A lysine on a loop of the target, a putative methionyl aminopeptidase from Clostridia, stands out at this site: it offers both a positive tip and a long aliphatic stem, and a glutamate follows it directly. The binder is a 94-residue miniprotein that meets this surface with two helices. Every structure and binding effect described here is a computed prediction, and none has been measured.

Target sequence: MSVTIKTPGEIELMREAGRILALVHEELGKIIEPGISTYEIDKEGERLIRSFSCIPSFLNYNGYPASICVSVNEEVVHGIPSRKRILKEGDIVSLDAGVIYKGYHSDAARTYGVGKISKEAELLIENTKKSFLPV

Starting binder sequence: GSMSVSISGGVVTIRIIHKGKEYVYTFRIPDDVDLYIEVKTKAWDAFMDKLEEAVEGLSEEDQDEIYELYKKAYKKFYREYRARWEEAERRRRQ

This is the structural model for those sequences.
């Protein structure tokens, strides 16, 4: 009763949603720098998602006011982007984004160091990458 | 509004002027290079905490303008301080 068989076309749409999300994360990674606000990251993330004819999964879900969840130094999990929160050298930032492509969803998070970071933070990021590469 | 960041004798002074009000914060950069990132990040966070309290009664538009000045001040500090630190480190290696 609980197994759903997807058509080849549905599988391809699911894969395309994942490919688009990967591209969004790749471009967002390029703007991670000291002095950028989490507000600016969210606005660029929304622009990117919509440029792929996708809908941001998080925006307006239960009133959530942003497209990208930005978390800095474990200060706030799934933090709401803000003009008050700027990235500073030494920060660790995690971006969580989701896209809807033709009704198919994909979401993922990526973690970055901001400028020069401590050796401990470098190791944390590297260990997180290894946990993400089981295949 | 306007902002300035001055660095003299290891002392950083951050000044934001907005609609006739002045918001000033001062901190010292430690001589220990290994501590400078942590200390300056904590100082900028402390300044933001002070700003949030000082601007609580202002309109959202005024608050956003002040936060934009804070961001510009941090960018100026980061670019200026990094250049000076890199030059000083290069000289020490000679």
């Amino acid at each position: 009763m609980s197994v759903t068989i997807k058509t080849p076309g549905e599988i391809e749409l699911m894969r395309e949603a994942g490919r688009i999300l990967a591209l969004v994360h790749e471009e967002l990674g390029k703007i991670i720098e000291p002095g950028i606000s989490t507000y600016e990251i969210d606005k660029e993330g929304e622009r990117l998602i919509r440029s792929f004819s996708c809908i941001p999964s998080f925006l307006n879900y239960n009133g959530y006011p942003a497209s990208i969840c930005v978390s800095v130094n474990e200060e706030v999990v799934h933090g709401i982007p803000s003009r008050k929160r700027i990235l500073k050298e030494g920060d660790i930032v995690s971006l969580d984004a989701g896209v809807i492509y033709k009704g198919y969803h994909s979401d993922a998070a990526r973690t970055y160091g901001v400028g020069k970071i401590s050796k401990e933070a470098e190791l944390l990021i590297e260990n997180t990458k290894k946990s993400f590469l089981p295949v | 509004g306007s902002m300035s960041v001055s660095i003299s004798g290891g002392v950083v002074t951050i000044r934001i002027i907005h609609k006739g009000k002045e918001y000033v914060y001062t901190f010292r950069i430690p001589d220990d290079v290994d501590l400078y990132i942590e200390v300056k990040t904590k100082a900028w966070d402390a300044f933001m905490d002070k700003l949030e309290e000082a601007v609580e009664g202002l309109s959202e538009e005024d608050q956003d303008e002040i936060y934009e000045l804070y961001k510009k001040a941090y960018k100026k500090f980061y670019r200026e301080y990094r250049a000076r630190w890199e030059e000083a480190e290069r000289r020490r290696r000679q």

That lysine is the target's Lys88, part of a loop stretch running from Arg83 to Glu89. The site also takes in the loop around Pro34 and Gly35, the helical Glu40, and Lys116. Each trial makes one or more swaps in the parent sequence, meaning the best binder so far, and is judged against it.

The first trial, K40R/T41V in the binder's first helix, is disfavored by the calculation. Arg40 keeps the salt bridge that Lys40 makes with the target's Glu89 and adds packing against it. Thr41 rests on the target's Lys88 and hydrogen bonds to the Glu89 backbone, whereas Val41 only grazes them. The missing hydroxyl is a plausible cause, though the swaps are not tested separately.

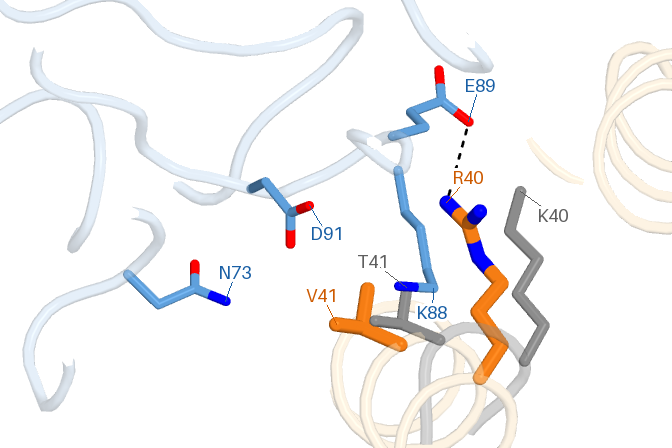
K40R/T41V near the target's Asn73, Lys88, Glu89 and Asp91, with old side chains in gray, new ones in orange and target residues in blue. Each close-up shows one of several predicted models, with close polar atoms joined by dashes; a bond that most other predictions lack is treated as absent in the text.

Y70N, in the second helix, is predicted to be severely damaging. The binder's Tyr70 lies against the target's Ile86, and with asparagine there the model finds no reliable binding pose. A short polar amide is probably a poor substitute for a ring covering a hydrophobic side chain.

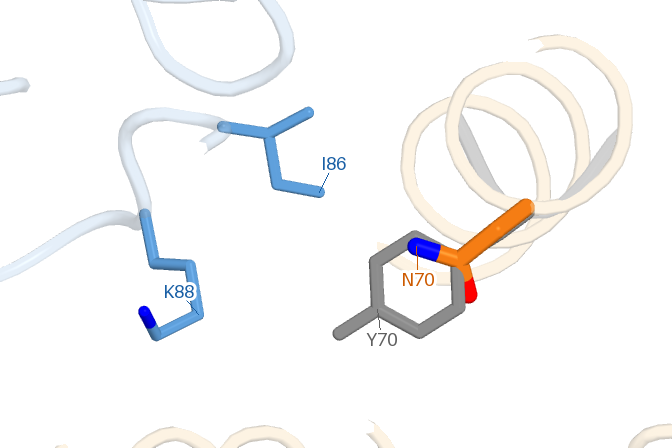
Y70N beside the target's Ile86 and Lys88.

M48W, in the first helix, is inferior by the score. Trp48 leans on the target's Lys84 as Met48 does, but the binder's Glu52 loses its packing and salt bridge with that lysine, and its Asp64 stops packing against the target's Arg83. The bulky indole may disturb these neighboring pairs.

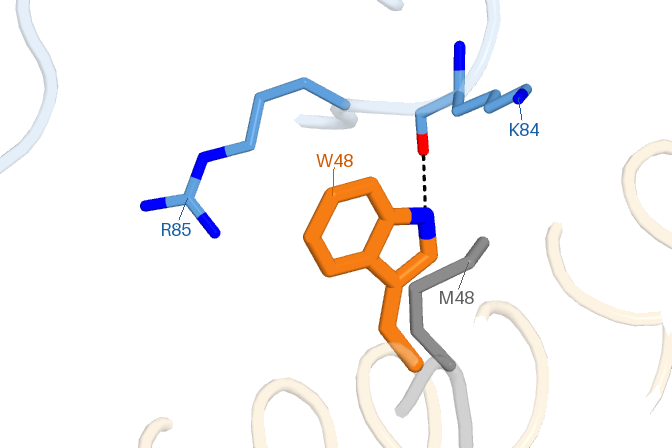
M48W with the target's Lys84 and Arg85.

The calculation strongly disfavors D45E. Asp45, on the binder's first helix, forms salt bridges with the target's Arg85 and Lys88, while the glutamate variant cannot be placed with confidence. Since the charge is unchanged, the length of the side chain appears to matter.

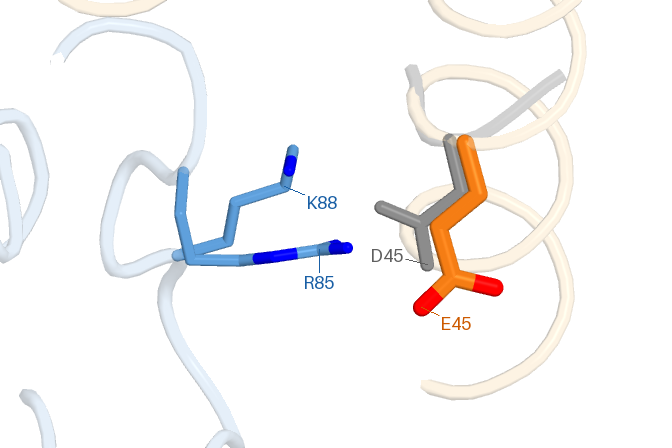
D45E facing the target's Arg85 and Lys88.

Y70T is far inferior by the score. The tyrosine's packing on the target's Ile86 gives way to an uncertain pose. Threonine has a methyl group but, like asparagine, presumably lacks the reach and surface to cover the isoleucine.

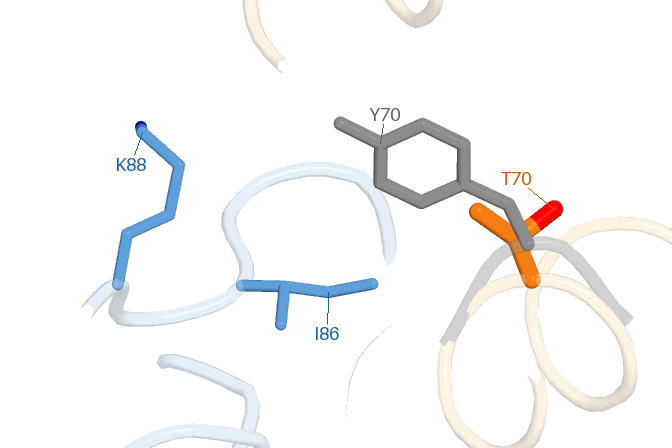
Y70T next to the target's Ile86 and Lys88.

E52R, in the first helix, is predicted to be highly damaging. The binder's Glu52 both packs and pairs its charge with the target's Lys84, and no dependable pose emerges with arginine. Replacing an attraction with two facing positive charges is the likely reason.

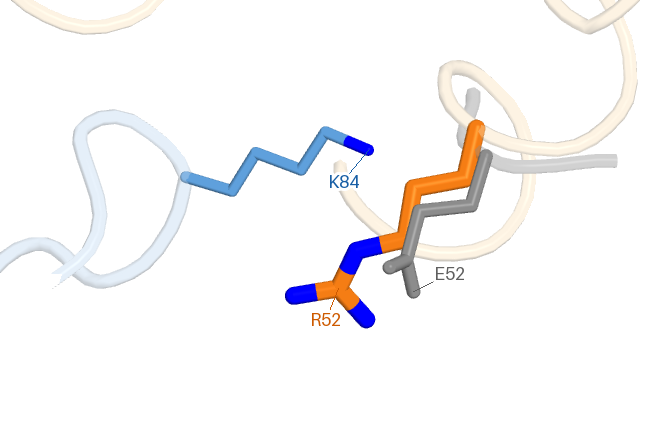
E52R opposite the target's Lys84.

K40Y/K75R, one swap in each helix, is predicted to be advantageous and becomes the parent sequence. Tyr40 gives up the salt bridge to the target's Glu89 and makes no lasting contact. Arg75 retains the lysine's packing on the target's Gly35 and adds a hydrogen bond to its backbone, a job that suits a guanidinium group.

Elsewhere, the binder's Ile37, Lys71 and Trp85 gain packing on the target's Glu89, Glu40 and Lys116 respectively, while its Tyr74 comes off Ile86. With so much moving together, neither swap can take the credit alone.

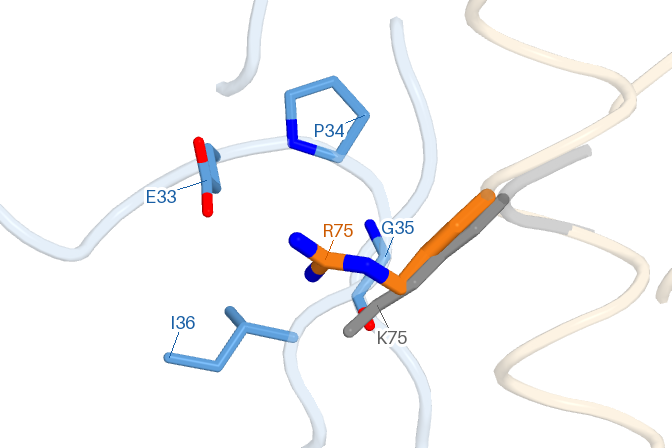
K75R along the target's Glu33, Pro34, Gly35 and Ile36.

Y74R/W85Q, both in the second helix, is heavily disfavored by the calculation. In the parent sequence, Tyr74 spans the target's Pro34, Gly35 and Lys88 and hydrogen bonds to the Glu89 backbone, while Trp85 rests on Lys116. The variant has no trustworthy pose. Losing either aromatic ring could be responsible, as could bringing an arginine close to Lys88.

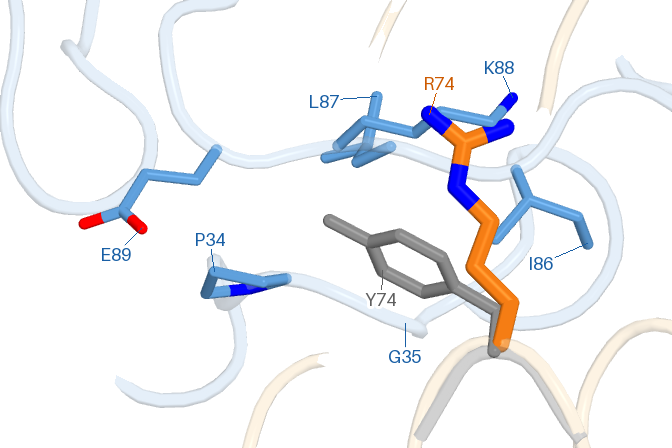
Y74R overlaid on the parent's pose, among the target's Pro34, Gly35, Ile86, Lys88 and Glu89.

By the score, D64E/Y81R in the second helix is inferior. Glu64 preserves the aspartate's packing and salt bridge with the target's Arg83, and neither Tyr81 nor Arg81 touches the target consistently. The contacts do not explain this result.

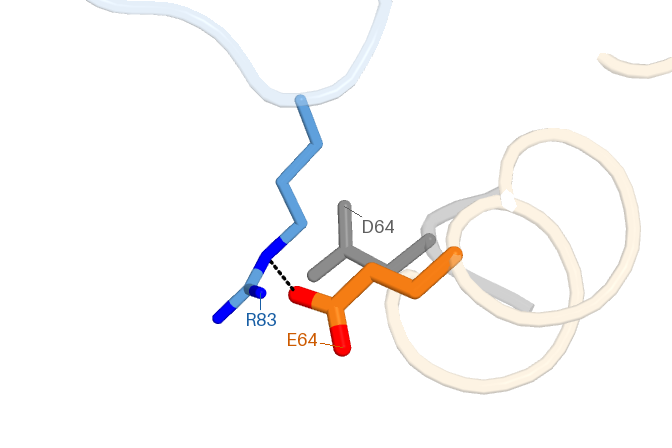
D64E with the target's Arg83.

D45Q is predicted to be very damaging. The binder's Asp45, whose salt bridge in the current parent sequence is with the target's Lys88, becomes a neutral amide that only hydrogen bonds to the lysine. Taken with D45E, this suggests that the position needs a negative charge on a short side chain.

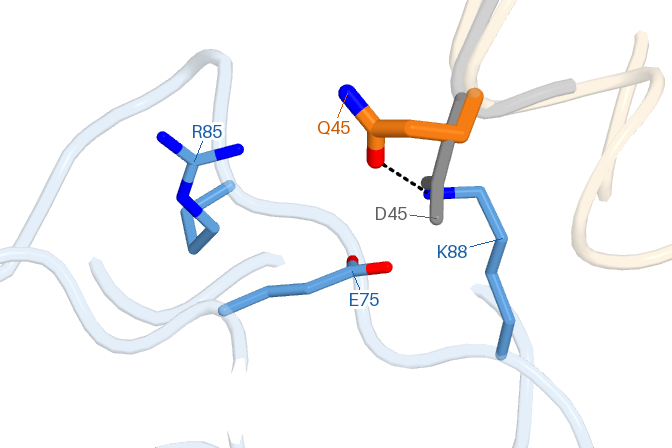
D45Q near the target's Glu75, Arg85 and Lys88.

D64Q is strongly disfavored by the calculation. The aspartate's packing and salt bridge with the target's Arg83 dwindle to a glancing touch, the binder shifts, and its Trp85 leaves the target's Lys116. Glutamate, of similar size to glutamine, keeps the bridge, so the charge seems to help hold the pose.

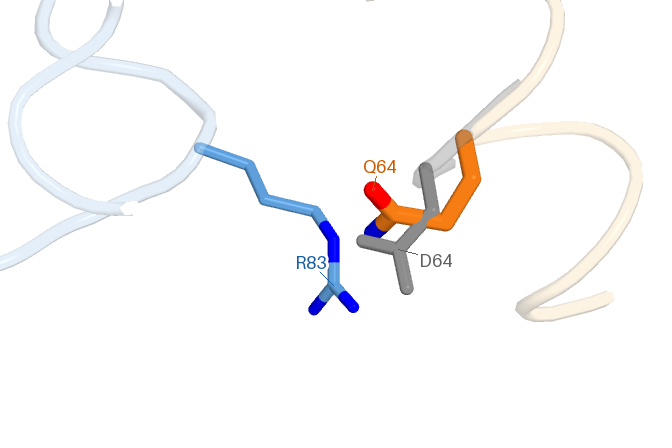
D64Q beside the target's Arg83.

I37S/R75N comes out far inferior by the score. Ile37, in the binder's first helix, packs against the target's Glu89 and Lys116, and Arg75 packs and hydrogen bonds at Gly35. With both replaced by short polar residues, the model cannot settle on a pose. Lost reach or lost packing may be to blame, at either position.

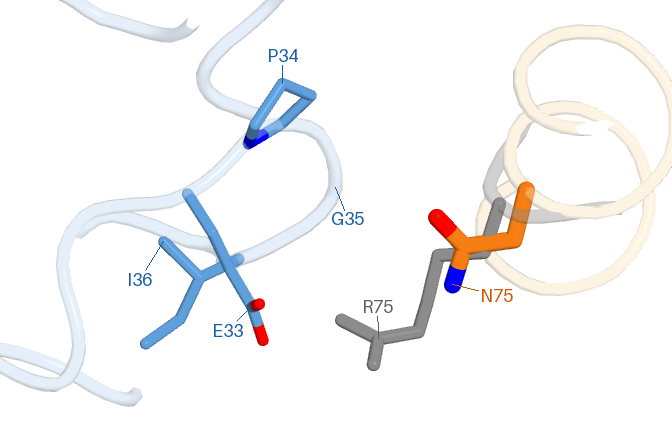
R75N superposed on the parent's pose, by the target's Glu33, Pro34, Gly35 and Ile36.

R82V, in the second helix, is predicted to be severely damaging. The binder's Arg82 forms a salt bridge with the target's Glu89, which valine scarcely reaches, and its Trp85 loses contact with Lys116. The binder's Tyr40 picks up a hydrogen bond to Glu89, but this apparently cannot replace the charge pair.

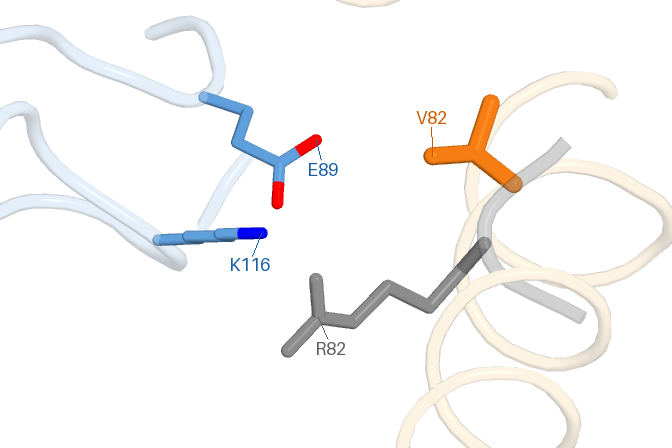
R82V near the target's Glu89 and Lys116.

The calculation disfavors Y78I by a wide margin. Tyr78, on the binder's second helix, lies against the target's Pro34 and Glu89, and isoleucine merely brushes them. Aromatic rings stack well on proline, so the position probably needs a long, flat side chain and not just a hydrophobic one.

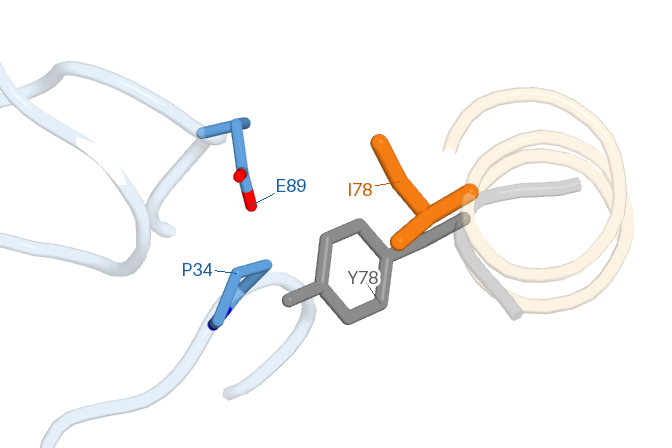
Y78I with the target's Pro34 and Glu89.

R82E is far inferior by the score. The arginine's salt bridge to the target's Glu89 is removed, and the predicted pose becomes unreliable. Two carboxylates would likely repel each other here, and together with R82V this points to a need for positive charge.

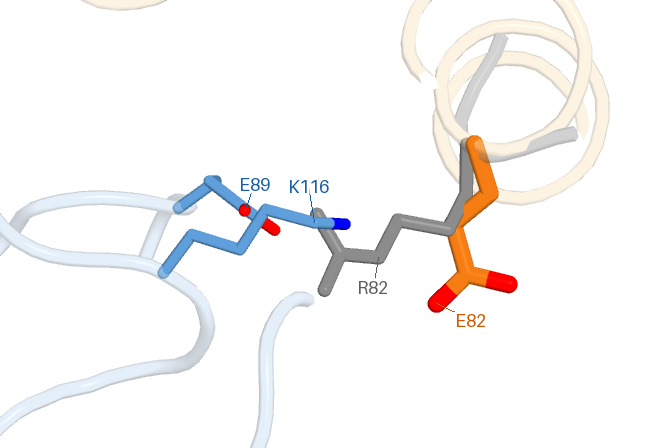
R82E facing the target's Glu89 and Lys116.

For D45W, the predicted damage is large. The aspartate's salt bridge with the target's Lys88 disappears, and no convincing pose remains. Tryptophan is both uncharged and bulky, which fits the inference that this spot calls for a compact acid.

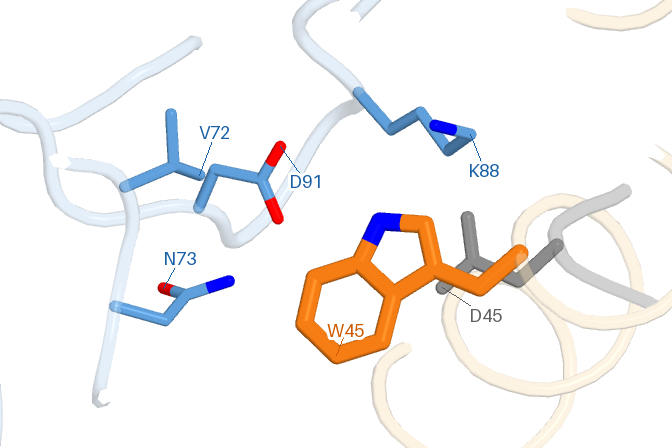
D45W among the target's Val72, Asn73, Lys88 and Asp91.

E52K is sharply disfavored by the calculation. In place of the glutamate's packing and salt bridge with the target's Lys84, there is no well-defined pose. Lysine and arginine fare alike here, suggesting that the trouble is the reversed charge more than a particular shape.

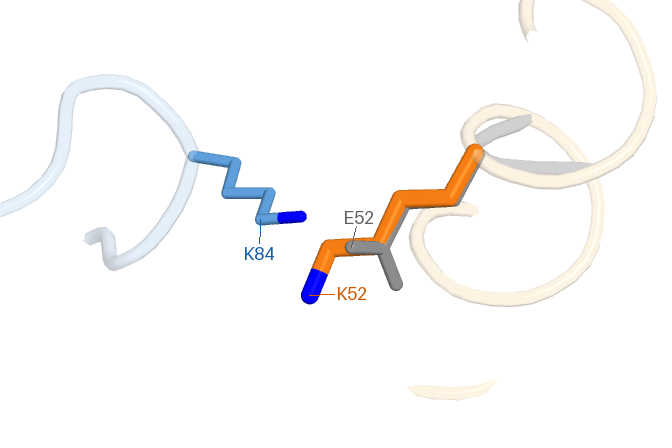
E52K laid over the parent's pose, opposite the target's Lys84.

T41N is superior by the score and is carried into the parent sequence. Like threonine, Asn41 packs on the target's Lys88 and hydrogen bonds to the Glu89 backbone. The contacts are the same, so they leave the gain unexplained, although an amide may make that bond with better geometry. Both residues have a polar group that valine lacks.

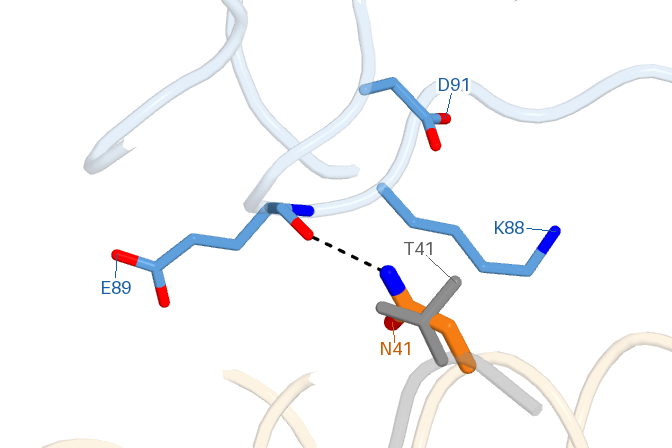
T41N by the target's Lys88, Glu89 and Asp91.

K71S, in the second helix, is favored by the calculation and is kept. Lys71 packs on the target's Glu40 and Ile86 and forms a salt bridge with Glu40, and Ser71 trades all of this for a hydrogen bond to the Gly35 backbone. The binder's Arg75 loses its own bond to that backbone and gains packing on the target's Glu33.

The binder's Ile37 and Asp45 also gain packing on the target's Lys116 and Lys88 respectively, while its Trp44 comes off Lys88 and its Tyr78 off Glu89. The small serine may make room for Arg75, which in the resulting model takes over the salt bridge to Glu40.

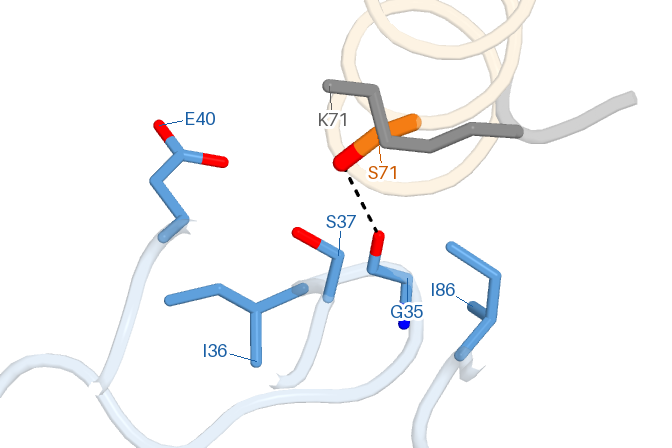
K71S near the target's Gly35, Ile36, Ser37, Glu40 and Ile86.

The best design overall carries K40Y/T41N/K71S/K75R. It is far superior to the starting binder by the score, and its interface is predicted with confidence.

Final binder sequence: GSMSVSISGGVVTIRIIHKGKEYVYTFRIPDDVDLYIEVYNKAWDAFMDKLEEAVEGLSEEDQDEIYELYSKAYRKFYREYRARWEEAERRRRQ

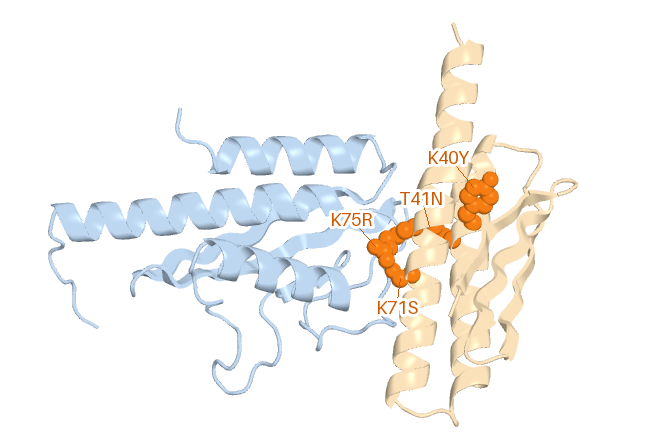
The final complex, with the target in pale blue, the binder in pale orange and the side chains that differ from the start as orange spheres.

Against this target, the predictions favor matching each exposed charge with its opposite. The binder's Asp45 pairs with the target's Lys88, Glu52 with Lys84, Asp64 with Arg83, and Arg82 with Glu89. In the final model, the binder's Arg75 and Arg79 add salt bridges to the target's Glu40 and Glu33, though their separate contributions are untested.

Between the charges, the predictions favor aromatic rings: the binder's Tyr70 on the target's Ile86, its Tyr78 on Pro34 and, on the weaker evidence of a paired swap, its Tyr74 across both. Small polar residues suit the exposed backbone, with the binder's Asn41 bonding to the target's Glu89 and its Ser71 to Gly35.

The calculation argues against neutralizing or reversing the paired charges at binder positions 45, 52, 64 and 82, lengthening the acid at 45, putting smaller side chains at 70 or 78, and placing tryptophan at 48. Not every salt bridge needs to stay with its original residue, since the best predicted design gives up the lysines at both 40 and 71 and meets their target partners with arginines.